Substitutions in an antibody Fv against gamma-glutamylcyclotransferase

The target was gamma-glutamylcyclotransferase from Diaphorina citri: MIEDHFYYFAYGSNISSSTLRKYCPTAEKVRLAKLNDYRLDFQFWATIVPHKNKHVWGVLWLIHNRDIPQLDYYEDVENGLYRVIQVDVEPHASTAIPITCRCYEMISVPTPEHCLTQQQNVNTHLEPGRKPATWYMKNIIDSSIENEIPEYYITELKSVPTVECEFRE

The starting Fv, numbered sequentially along each chain, was: VH: EVQLVESGGGLVQPGGSLRLSCAASGFILSDYDMHWVRQAPGKGLEWVGLIRFDRVQIIYDPKFQDRATISADNSKNTAYLQMNSLRAEDTAVYYCARQDLLAVAYWGQGTLVTVSS VL: DIQMTQSPSSLSASVGDRVTITCRASRDIFKFLNWYQQKPGKAPKVLIYYADNLQEGVPSRFSGSGSGTDYTLTISSLQPEDFATYYCLQIYKSPATFGQGTKVEIK

Folding the sequences together gives this model.
Amino acid sequence: MIEDHFYYFAYGSNISSSTLRKYCPTAEKVRLAKLNDYRLDFQFWATIVPHKNKHVWGVLWLIHNRDIPQLDYYEDVENGLYRVIQVDVEPHASTAIPITCRCYEMISVPTPEHCLTQQQNVNTHLEPGRKPATWYMKNIIDSSIENEIPEYYITELKSVPTVECEFRE
Amino acid sequence: EVQLVESGGGLVQPGGSLRLSCAASGFILSDYDMHWVRQAPGKGLEWVGLIRFDRVQIIYDPKFQDRATISADNSKNTAYLQMNSLRAEDTAVYYCARQDLLAVAYWGQGTLVTVSS
Amino acid sequence: DIQMTQSPSSLSASVGDRVTITCRASRDIFKFLNWYQQKPGKAPKVLIYYADNLQEGVPSRFSGSGSGTDYTLTISSLQPEDFATYYCLQIYKSPATFGQGTKVEIK
Repeated sequence: MIEDHFYYFAYGSNISSSTLRKYCPTAEKVRLAKLNDYRLDFQFWATIVPHKNKHVWGVLWLIHNRDIPQLDYYEDVENGLYRVIQVDVEPHASTAIPITCRCYEMISVPTPEHCLTQQQNVNTHLEPGRKPATWYMKNIIDSSIENEIPEYYITELKSVPTVECEFRE
Repeated sequence: EVQLVESGGGLVQPGGSLRLSCAASGFILSDYDMHWVRQAPGKGLEWVGLIRFDRVQIIYDPKFQDRATISADNSKNTAYLQMNSLRAEDTAVYYCARQDLLAVAYWGQGTLVTVSS
Repeated sequence: DIQMTQSPSSLSASVGDRVTITCRASRDIFKFLNWYQQKPGKAPKVLIYYADNLQEGVPSRFSGSGSGTDYTLTISSLQPEDFATYYCLQIYKSPATFGQGTKVEIK
């Protein structure tokens, strides 16, 4: 029953099945996949940027259409953090035919006030910038290892500078 | 199984401060958006704010922005609401609630705050 | 801020009646709307989420409908345990906002 389903390419925190299934309980992992002519980038959160001869590793998911509202809510589409795009991904160790997938790309740079020196609501300090939080990168790296993303890519992920940013009392 | 227990309410004088706790059990607090909602006696529900762990965001209704602080201690599986400069109109039952997907679905029993001289 | 205007503010009804409660948003909320029932001294209980999805464990006499700015909660055949106050909540944009409530009383 694929008729009411869509393919989704996850390259960030939603590589983790436990993370994705919170929002998309119908999600079924298909396989590892590669998005060509894009690079992975970080603007506090993960995004993808067109870049000839670069690639992004991720996980190809099959999801029932009824989960679209929860996925869009999680990606904060309605507040303009991410937008929906369609991308062609290369399924790993499979036929060479690319699969057209729903995917999310960032369209606005977040202002993570909790992680910045803002006086009103958060008593934490963080250098201004686009570095991801250490916990966020750890989750991406751990789930990438779990999904057998190639080691050279894991090494690149581990080289991304991070900042401490978490809620505390 | 899934439980939220608010505490820290009580009698406080105008101009005072109070810190409310929302102790979660049966789930990991930081896996969910957590809301604070209040209800004055005989009145409707009023949204105070939320903490969104996956986005590292704390969002308030603007009327509370200058005197409310939402926080959490993940090691204690507990969310907090600090209210300062309390007034008589802040007398209410304060609820915390867990958002499941698109539903703000699990609510605690509430804790009463009474602001009176 | 998105205003949620609920109507009526109160109504009287008999067991077996069909009850309709409306909630109007000041702008499109794209079905990001929950309905709640609250009985005196109790926390609110979610009935409907995403405008028309029935929460697990909620009786099928409750239904939700609507899109855009106009949303409706319907109780097809009112039961004695349905006398309560009902609220809508939009979660489309922050701050999330409740309607002012609709008290359903026994006639």

All the structures and binding effects here were computed, and none was measured.

We begin with light-chain Phe32Tyr, a variant for which binding to the target probably improved. In CDR-L1, the phenylalanine had rested against target Tyr73. Tyrosine kept that contact and added a hydrogen bond to the backbone of target Pro69, while the backbone of heavy-chain Ile58 gained one to target His114. The added hydroxyl may have helped by anchoring a ring that was already in place. This variant became the parent sequence, the design on which further substitutions were made.

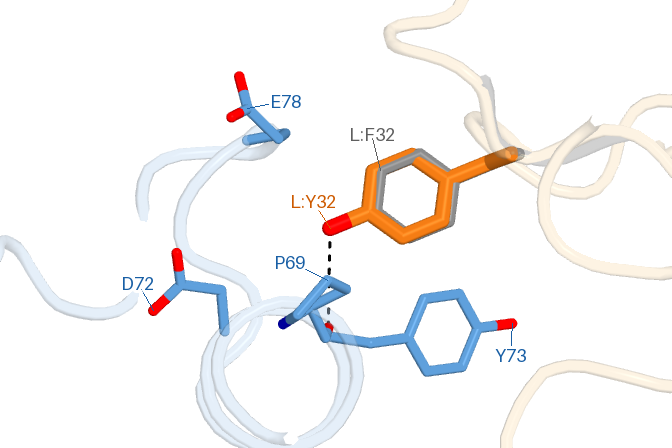
Light-chain Phe32Tyr, with the old side chain in gray, the new one in orange, and target Pro69, Asp72, Tyr73 and Glu78 in blue. Here and below, any dashes link polar atoms that lie close in one sampled model; a bond that most other predictions lack is treated as absent in the text.

In the second step, heavy-chain Arg55Asp was very harmful to predicted binding. This CDR-H2 arginine had lain against target Trp45 and Leu81, hydrogen-bonded to the backbone of Tyr74 and formed a salt bridge with Glu75. With aspartate, the antibody could not be placed reliably. A short, negative side chain presumably could not reach the same partners and would be repelled by the glutamate. The arginine stayed.

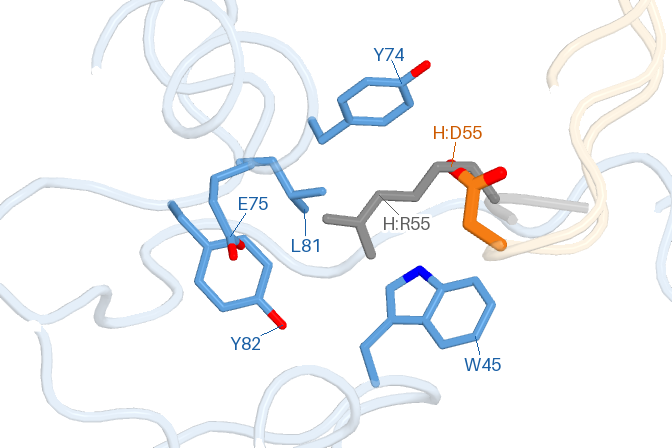
Heavy-chain Arg55Asp, with target Trp45, Tyr74, Glu75, Leu81 and Tyr82.

Once light-chain Tyr32Asp was made, the modelled interaction was severely undermined. The tyrosine had engaged target Pro69 and Tyr73, whereas the variant gave no trustworthy structure of the complex. One possible reason was that it brought a negative charge close to target Asp72 and Glu78. The parent sequence was kept.

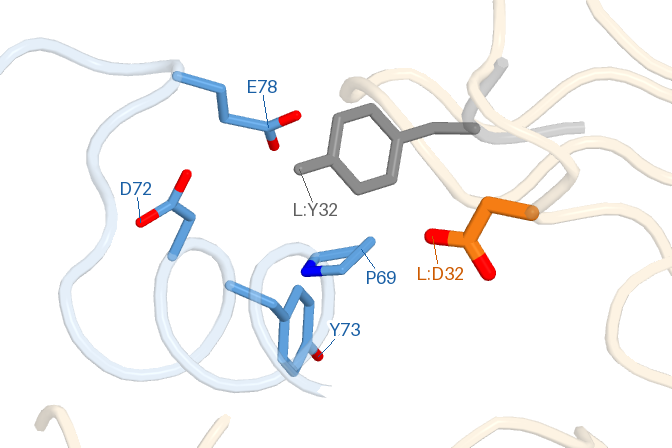
Light-chain Tyr32Asp, with target Pro69, Asp72, Tyr73 and Glu78.

For the heavy-chain Leu102Gly variant, binding probably deteriorated sharply. The leucine, in CDR-H3, had covered Pro69, Gln70 and Tyr73 on a target helix, and without it no convincing binding mode emerged. Glycine has no side chain and loosens the backbone, so it may have left a gap and unsettled the loop. It was not carried forward.

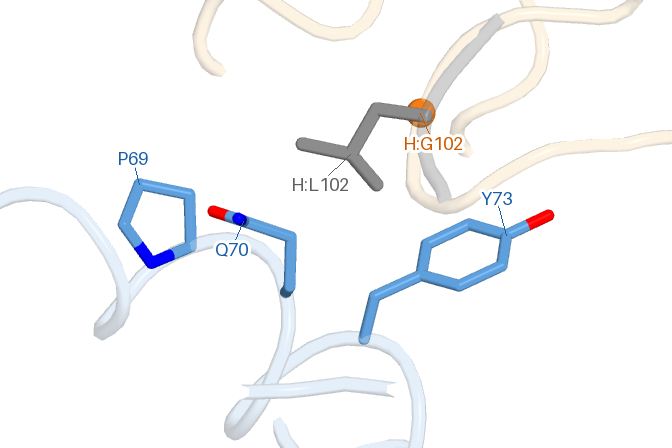
Heavy-chain Leu102Gly, overlaid on the parent's pose, with target Pro69, Gln70 and Tyr73.

For predicted binding, heavy-chain Val56Ile was essentially inconsequential. This CDR-H2 valine had nestled among target Phe44, Trp45, Cys115, Cys165 and Phe167. Isoleucine let go of Cys165, kept the others and reached target His114 and Trp135. The largely hydrophobic pocket seemed to accept an extra carbon without rewarding it, and valine remained.

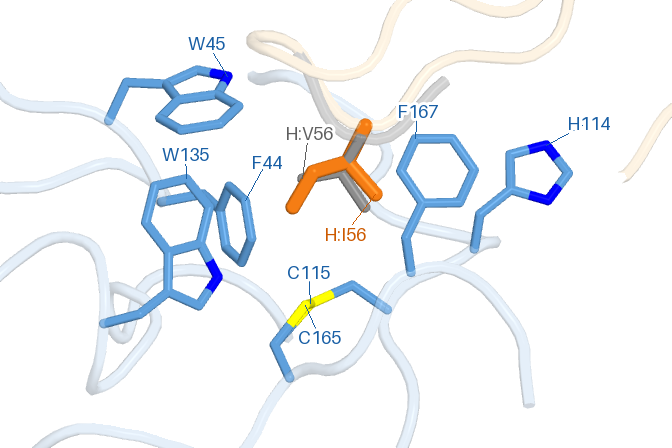
Heavy-chain Val56Ile, with target Phe44, Trp45, His114, Cys115, Trp135, Cys165 and Phe167.

With heavy-chain Val56Leu in place, the computed interaction was preserved much as in the parent sequence. Compared with valine, leucine traded target Cys115 for Trp135, and the backbone hydrogen bond from heavy-chain Ile58 to target His114 disappeared. The branching of the side chain apparently mattered little while it still met the pocket's aromatic rings. Valine was again retained.

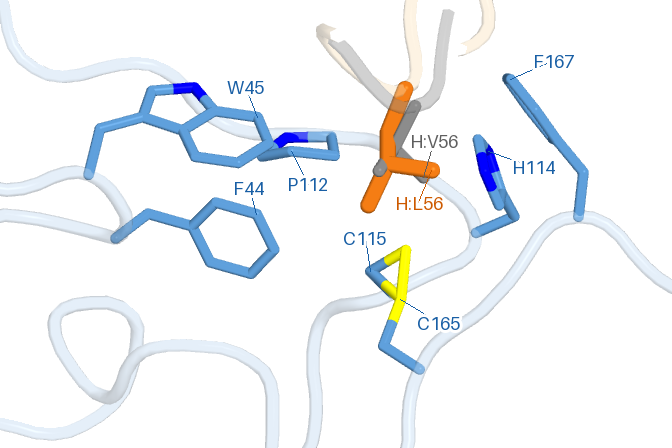
Heavy-chain Val56Leu, with target Phe44, Trp45, Pro112, His114, Cys115, Cys165 and Phe167.

For heavy-chain Leu101Ser, binding probably persisted about unchanged. The CDR-H3 leucine had leaned on target Tyr23 and Gln70, while serine only grazed those residues and Tyr73. Heavy-chain Ile58 also lost its hydrogen bond to target His114. This leucine therefore seemed to contribute much less than its neighbour at position 102. The parent sequence stood.

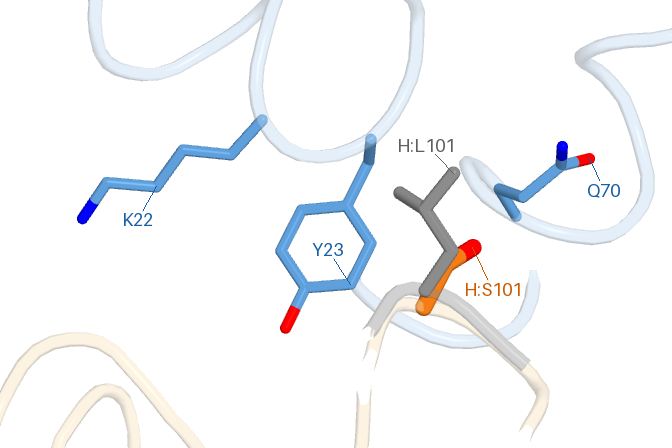
Heavy-chain Leu101Ser, with target Lys22, Tyr23 and Gln70.

In the next step, light-chain Tyr32Thr made little difference to predicted binding. Threonine gave up the contacts with target Pro69 and Tyr73 and made no lasting ones of its own. Around target Tyr73, light-chain Ile91 lost contact, heavy-chain Asp33 gained a hydrogen bond, and heavy-chain Arg52 packed against the residue and moved its hydrogen bond to the backbone. This rearrangement may have compensated for the missing tyrosine. It also suggested that aspartate had suffered from its charge more than from the lack of a ring. Tyrosine stayed in the parent sequence.

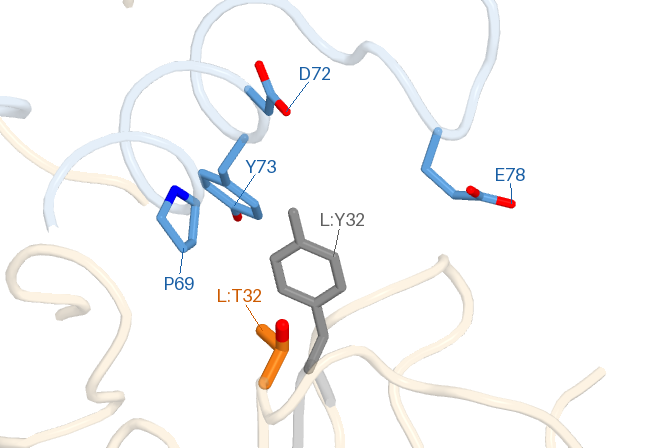
Light-chain Tyr32Thr, with target Pro69, Asp72, Tyr73 and Glu78.

After light-chain Tyr50Met, the modelled interaction held at about the parent's level. Methionine sat against target Pro69, as the CDR-L2 tyrosine had, so that contact did not appear to need a ring. Elsewhere, heavy-chain Arg52 gained a salt bridge with target Asp76, heavy-chain Ile58 lost its hydrogen bond to target His114, and light-chain Ile91 left target Tyr73. The substitution was set aside.

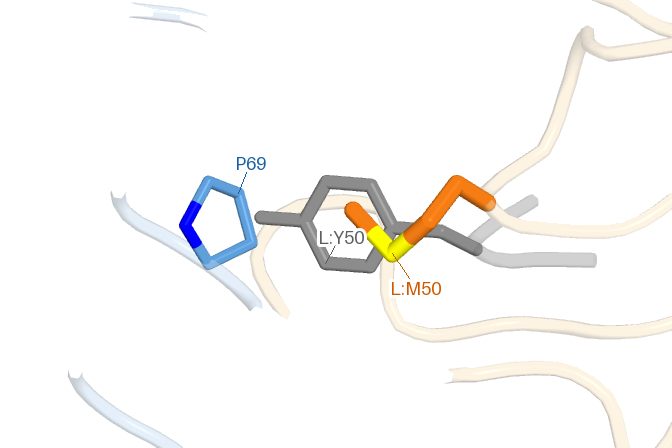
Light-chain Tyr50Met, with target Pro69.

For the heavy-chain Phe53Leu variant, binding probably became much weaker. Both side chains at this CDR-H2 position touched target Phe167, so the local contact alone did not explain the result. Nearby, however, heavy-chain Arg55 lost its salt bridge with target Glu75 and its contact with Leu81, while heavy-chain Val56 reached target Trp135. The phenyl ring may have held the loop in a shape that positioned the arginine. Phenylalanine was kept.

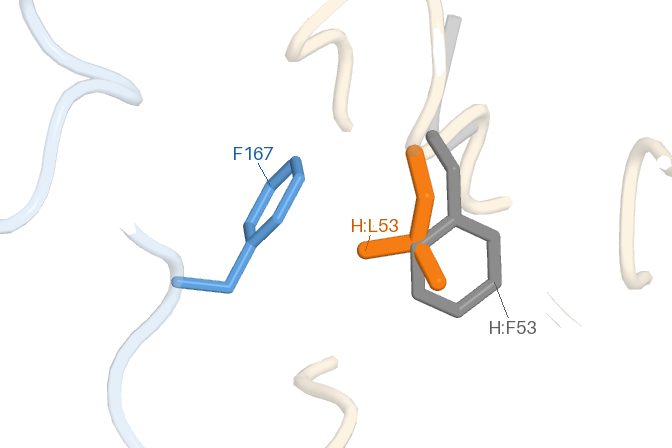
Heavy-chain Phe53Leu, with target Phe167.

Heavy-chain Leu102Phe was predicted to be very harmful to binding. Where leucine had fitted against target Pro69, Gln70 and Tyr73, the variant yielded no dependable placement. Taken with glycine, this suggested a site sensitive to size and shape, too tight for a rigid ring yet costly to leave empty. Leucine remained.

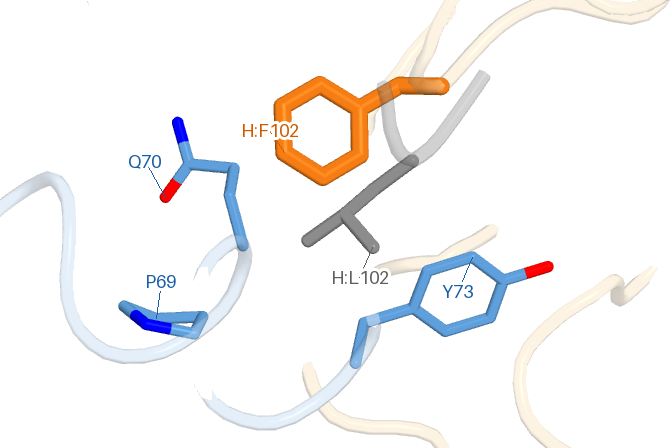
Heavy-chain Leu102Phe, with target Pro69, Gln70 and Tyr73.

Once light-chain Tyr50Pro was made, the computed interaction was largely preserved. Proline lost the tyrosine's contact with target Pro69 and found no stable replacement, while light-chain Lys93 gained a salt bridge with target Glu78. Either the old contact was worth little or the new bridge offset its loss. The parent sequence did not change.

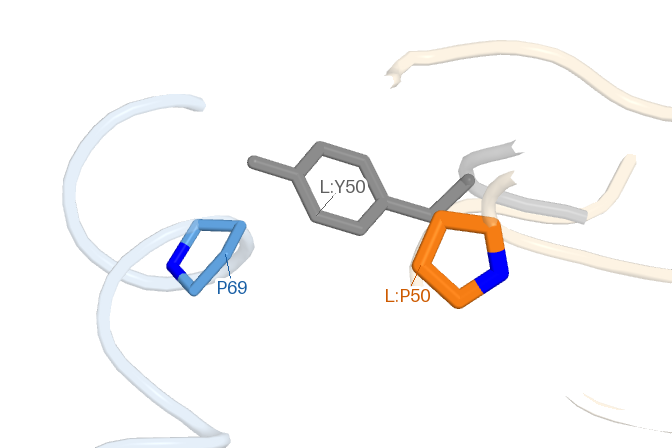
Light-chain Tyr50Pro, with target Pro69.

For heavy-chain Ile58Leu, binding probably stayed much the same. Both isomers lay against target His114 and Phe167 from CDR-H2, but leucine lacked the backbone hydrogen bond to His114. That bond had vanished in other neutral steps too, so it seemed to count for little. Isoleucine was retained.

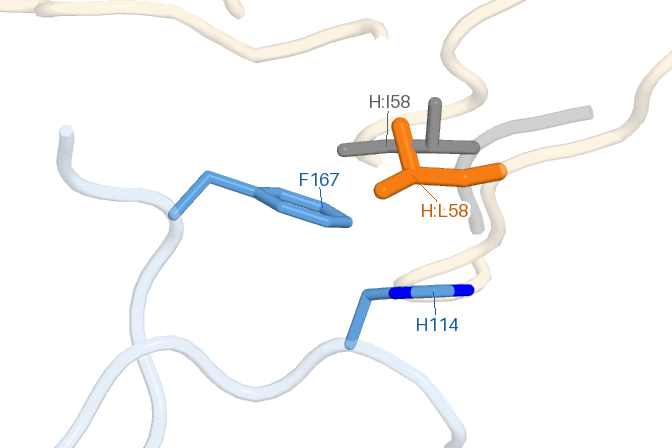
Heavy-chain Ile58Leu, with target His114 and Phe167.

For predicted binding, light-chain Tyr92Asn was beneficial. The CDR-L3 tyrosine had rested on target Glu78 and hydrogen-bonded to its backbone. Asparagine kept only the packing, and the bond between heavy-chain Ile58 and target His114 also went. These losses did not explain the gain, although a smaller polar residue may have suited this acidic target loop. The variant became the new parent sequence.

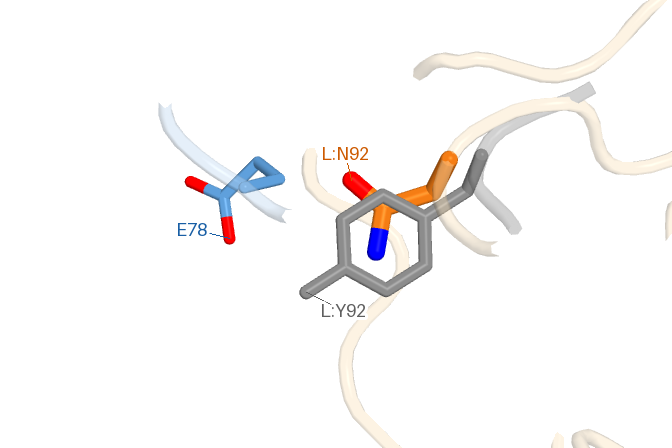
Light-chain Tyr92Asn, with target Glu78.

Once light-chain Ser94Asn was made, the modelled interaction was strengthened. Serine, also in CDR-L3, had only brushed target Asn79. Now light-chain Asn94 and Asn92 both hydrogen-bonded to it through their backbones. Because these bonds came from the main chain, the substitution may have acted by adjusting how the loop lay against the target. It was carried into the parent sequence.

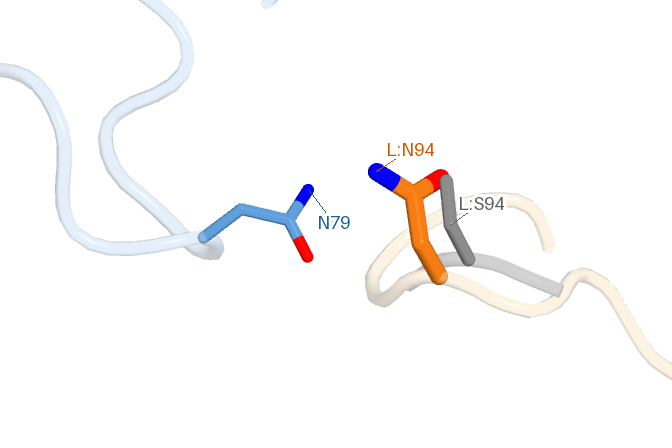
Light-chain Ser94Asn, with target Asn79.

For the heavy-chain Val56Ser variant, binding probably deteriorated greatly. Valine had been surrounded by target Phe44, Trp45, Cys165 and Phe167, and with serine the arrangement of the complex was left uncertain. Since isoleucine and leucine had been tolerated, the likely trouble was a small polar side chain in a pocket suited to nonpolar bulk. Valine stayed.

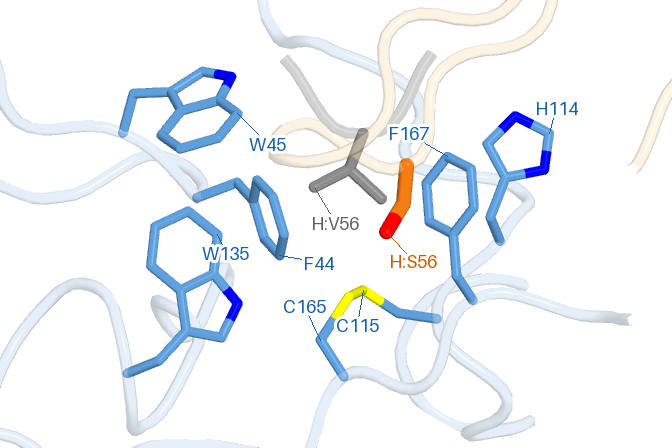
Heavy-chain Val56Ser, overlaid on the parent's pose, with target Phe44, Trp45, His114, Cys115, Trp135, Cys165 and Phe167.

The best design thus carried light-chain Phe32Tyr/Tyr92Asn/Ser94Asn with an unchanged heavy chain. It was predicted to bind far better than the starting Fv, and its interface was modelled with confidence.

Its sequence was: VH: EVQLVESGGGLVQPGGSLRLSCAASGFILSDYDMHWVRQAPGKGLEWVGLIRFDRVQIIYDPKFQDRATISADNSKNTAYLQMNSLRAEDTAVYYCARQDLLAVAYWGQGTLVTVSS VL: DIQMTQSPSSLSASVGDRVTITCRASRDIFKYLNWYQQKPGKAPKVLIYYADNLQEGVPSRFSGSGSGTDYTLTISSLQPEDFATYYCLQINKNPATFGQGTKVEIK

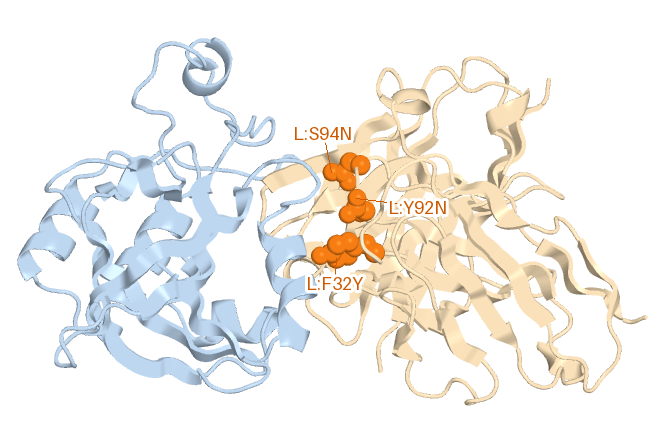
The whole final complex, with the target in pale blue, the binder in pale orange, and the side chains of light-chain Phe32Tyr/Tyr92Asn/Ser94Asn as orange spheres.

So what did this target want from a binder? In the heavy chain, the predictions favored arginine at 55 to meet target Glu75, phenylalanine at 53 beside target Phe167, an aliphatic side chain at 56 in the pocket around target Phe44 and Trp45, and leucine at 102 against the helix bearing target Tyr73. These positions appeared to carry the interface. In the light chain, they favored tyrosine at 32, with threonine about as good, and asparagines at 92 and 94 facing target Glu78 and Asn79. Heavy-chain 58 and 101 and light-chain 50 tolerated the substitutions tried. The predictions argued against aspartate at heavy-chain 55 or light-chain 32 and, in the heavy chain, against leucine at 53, a small polar residue at 56, and either removing the side chain at 102 or enlarging it to a ring.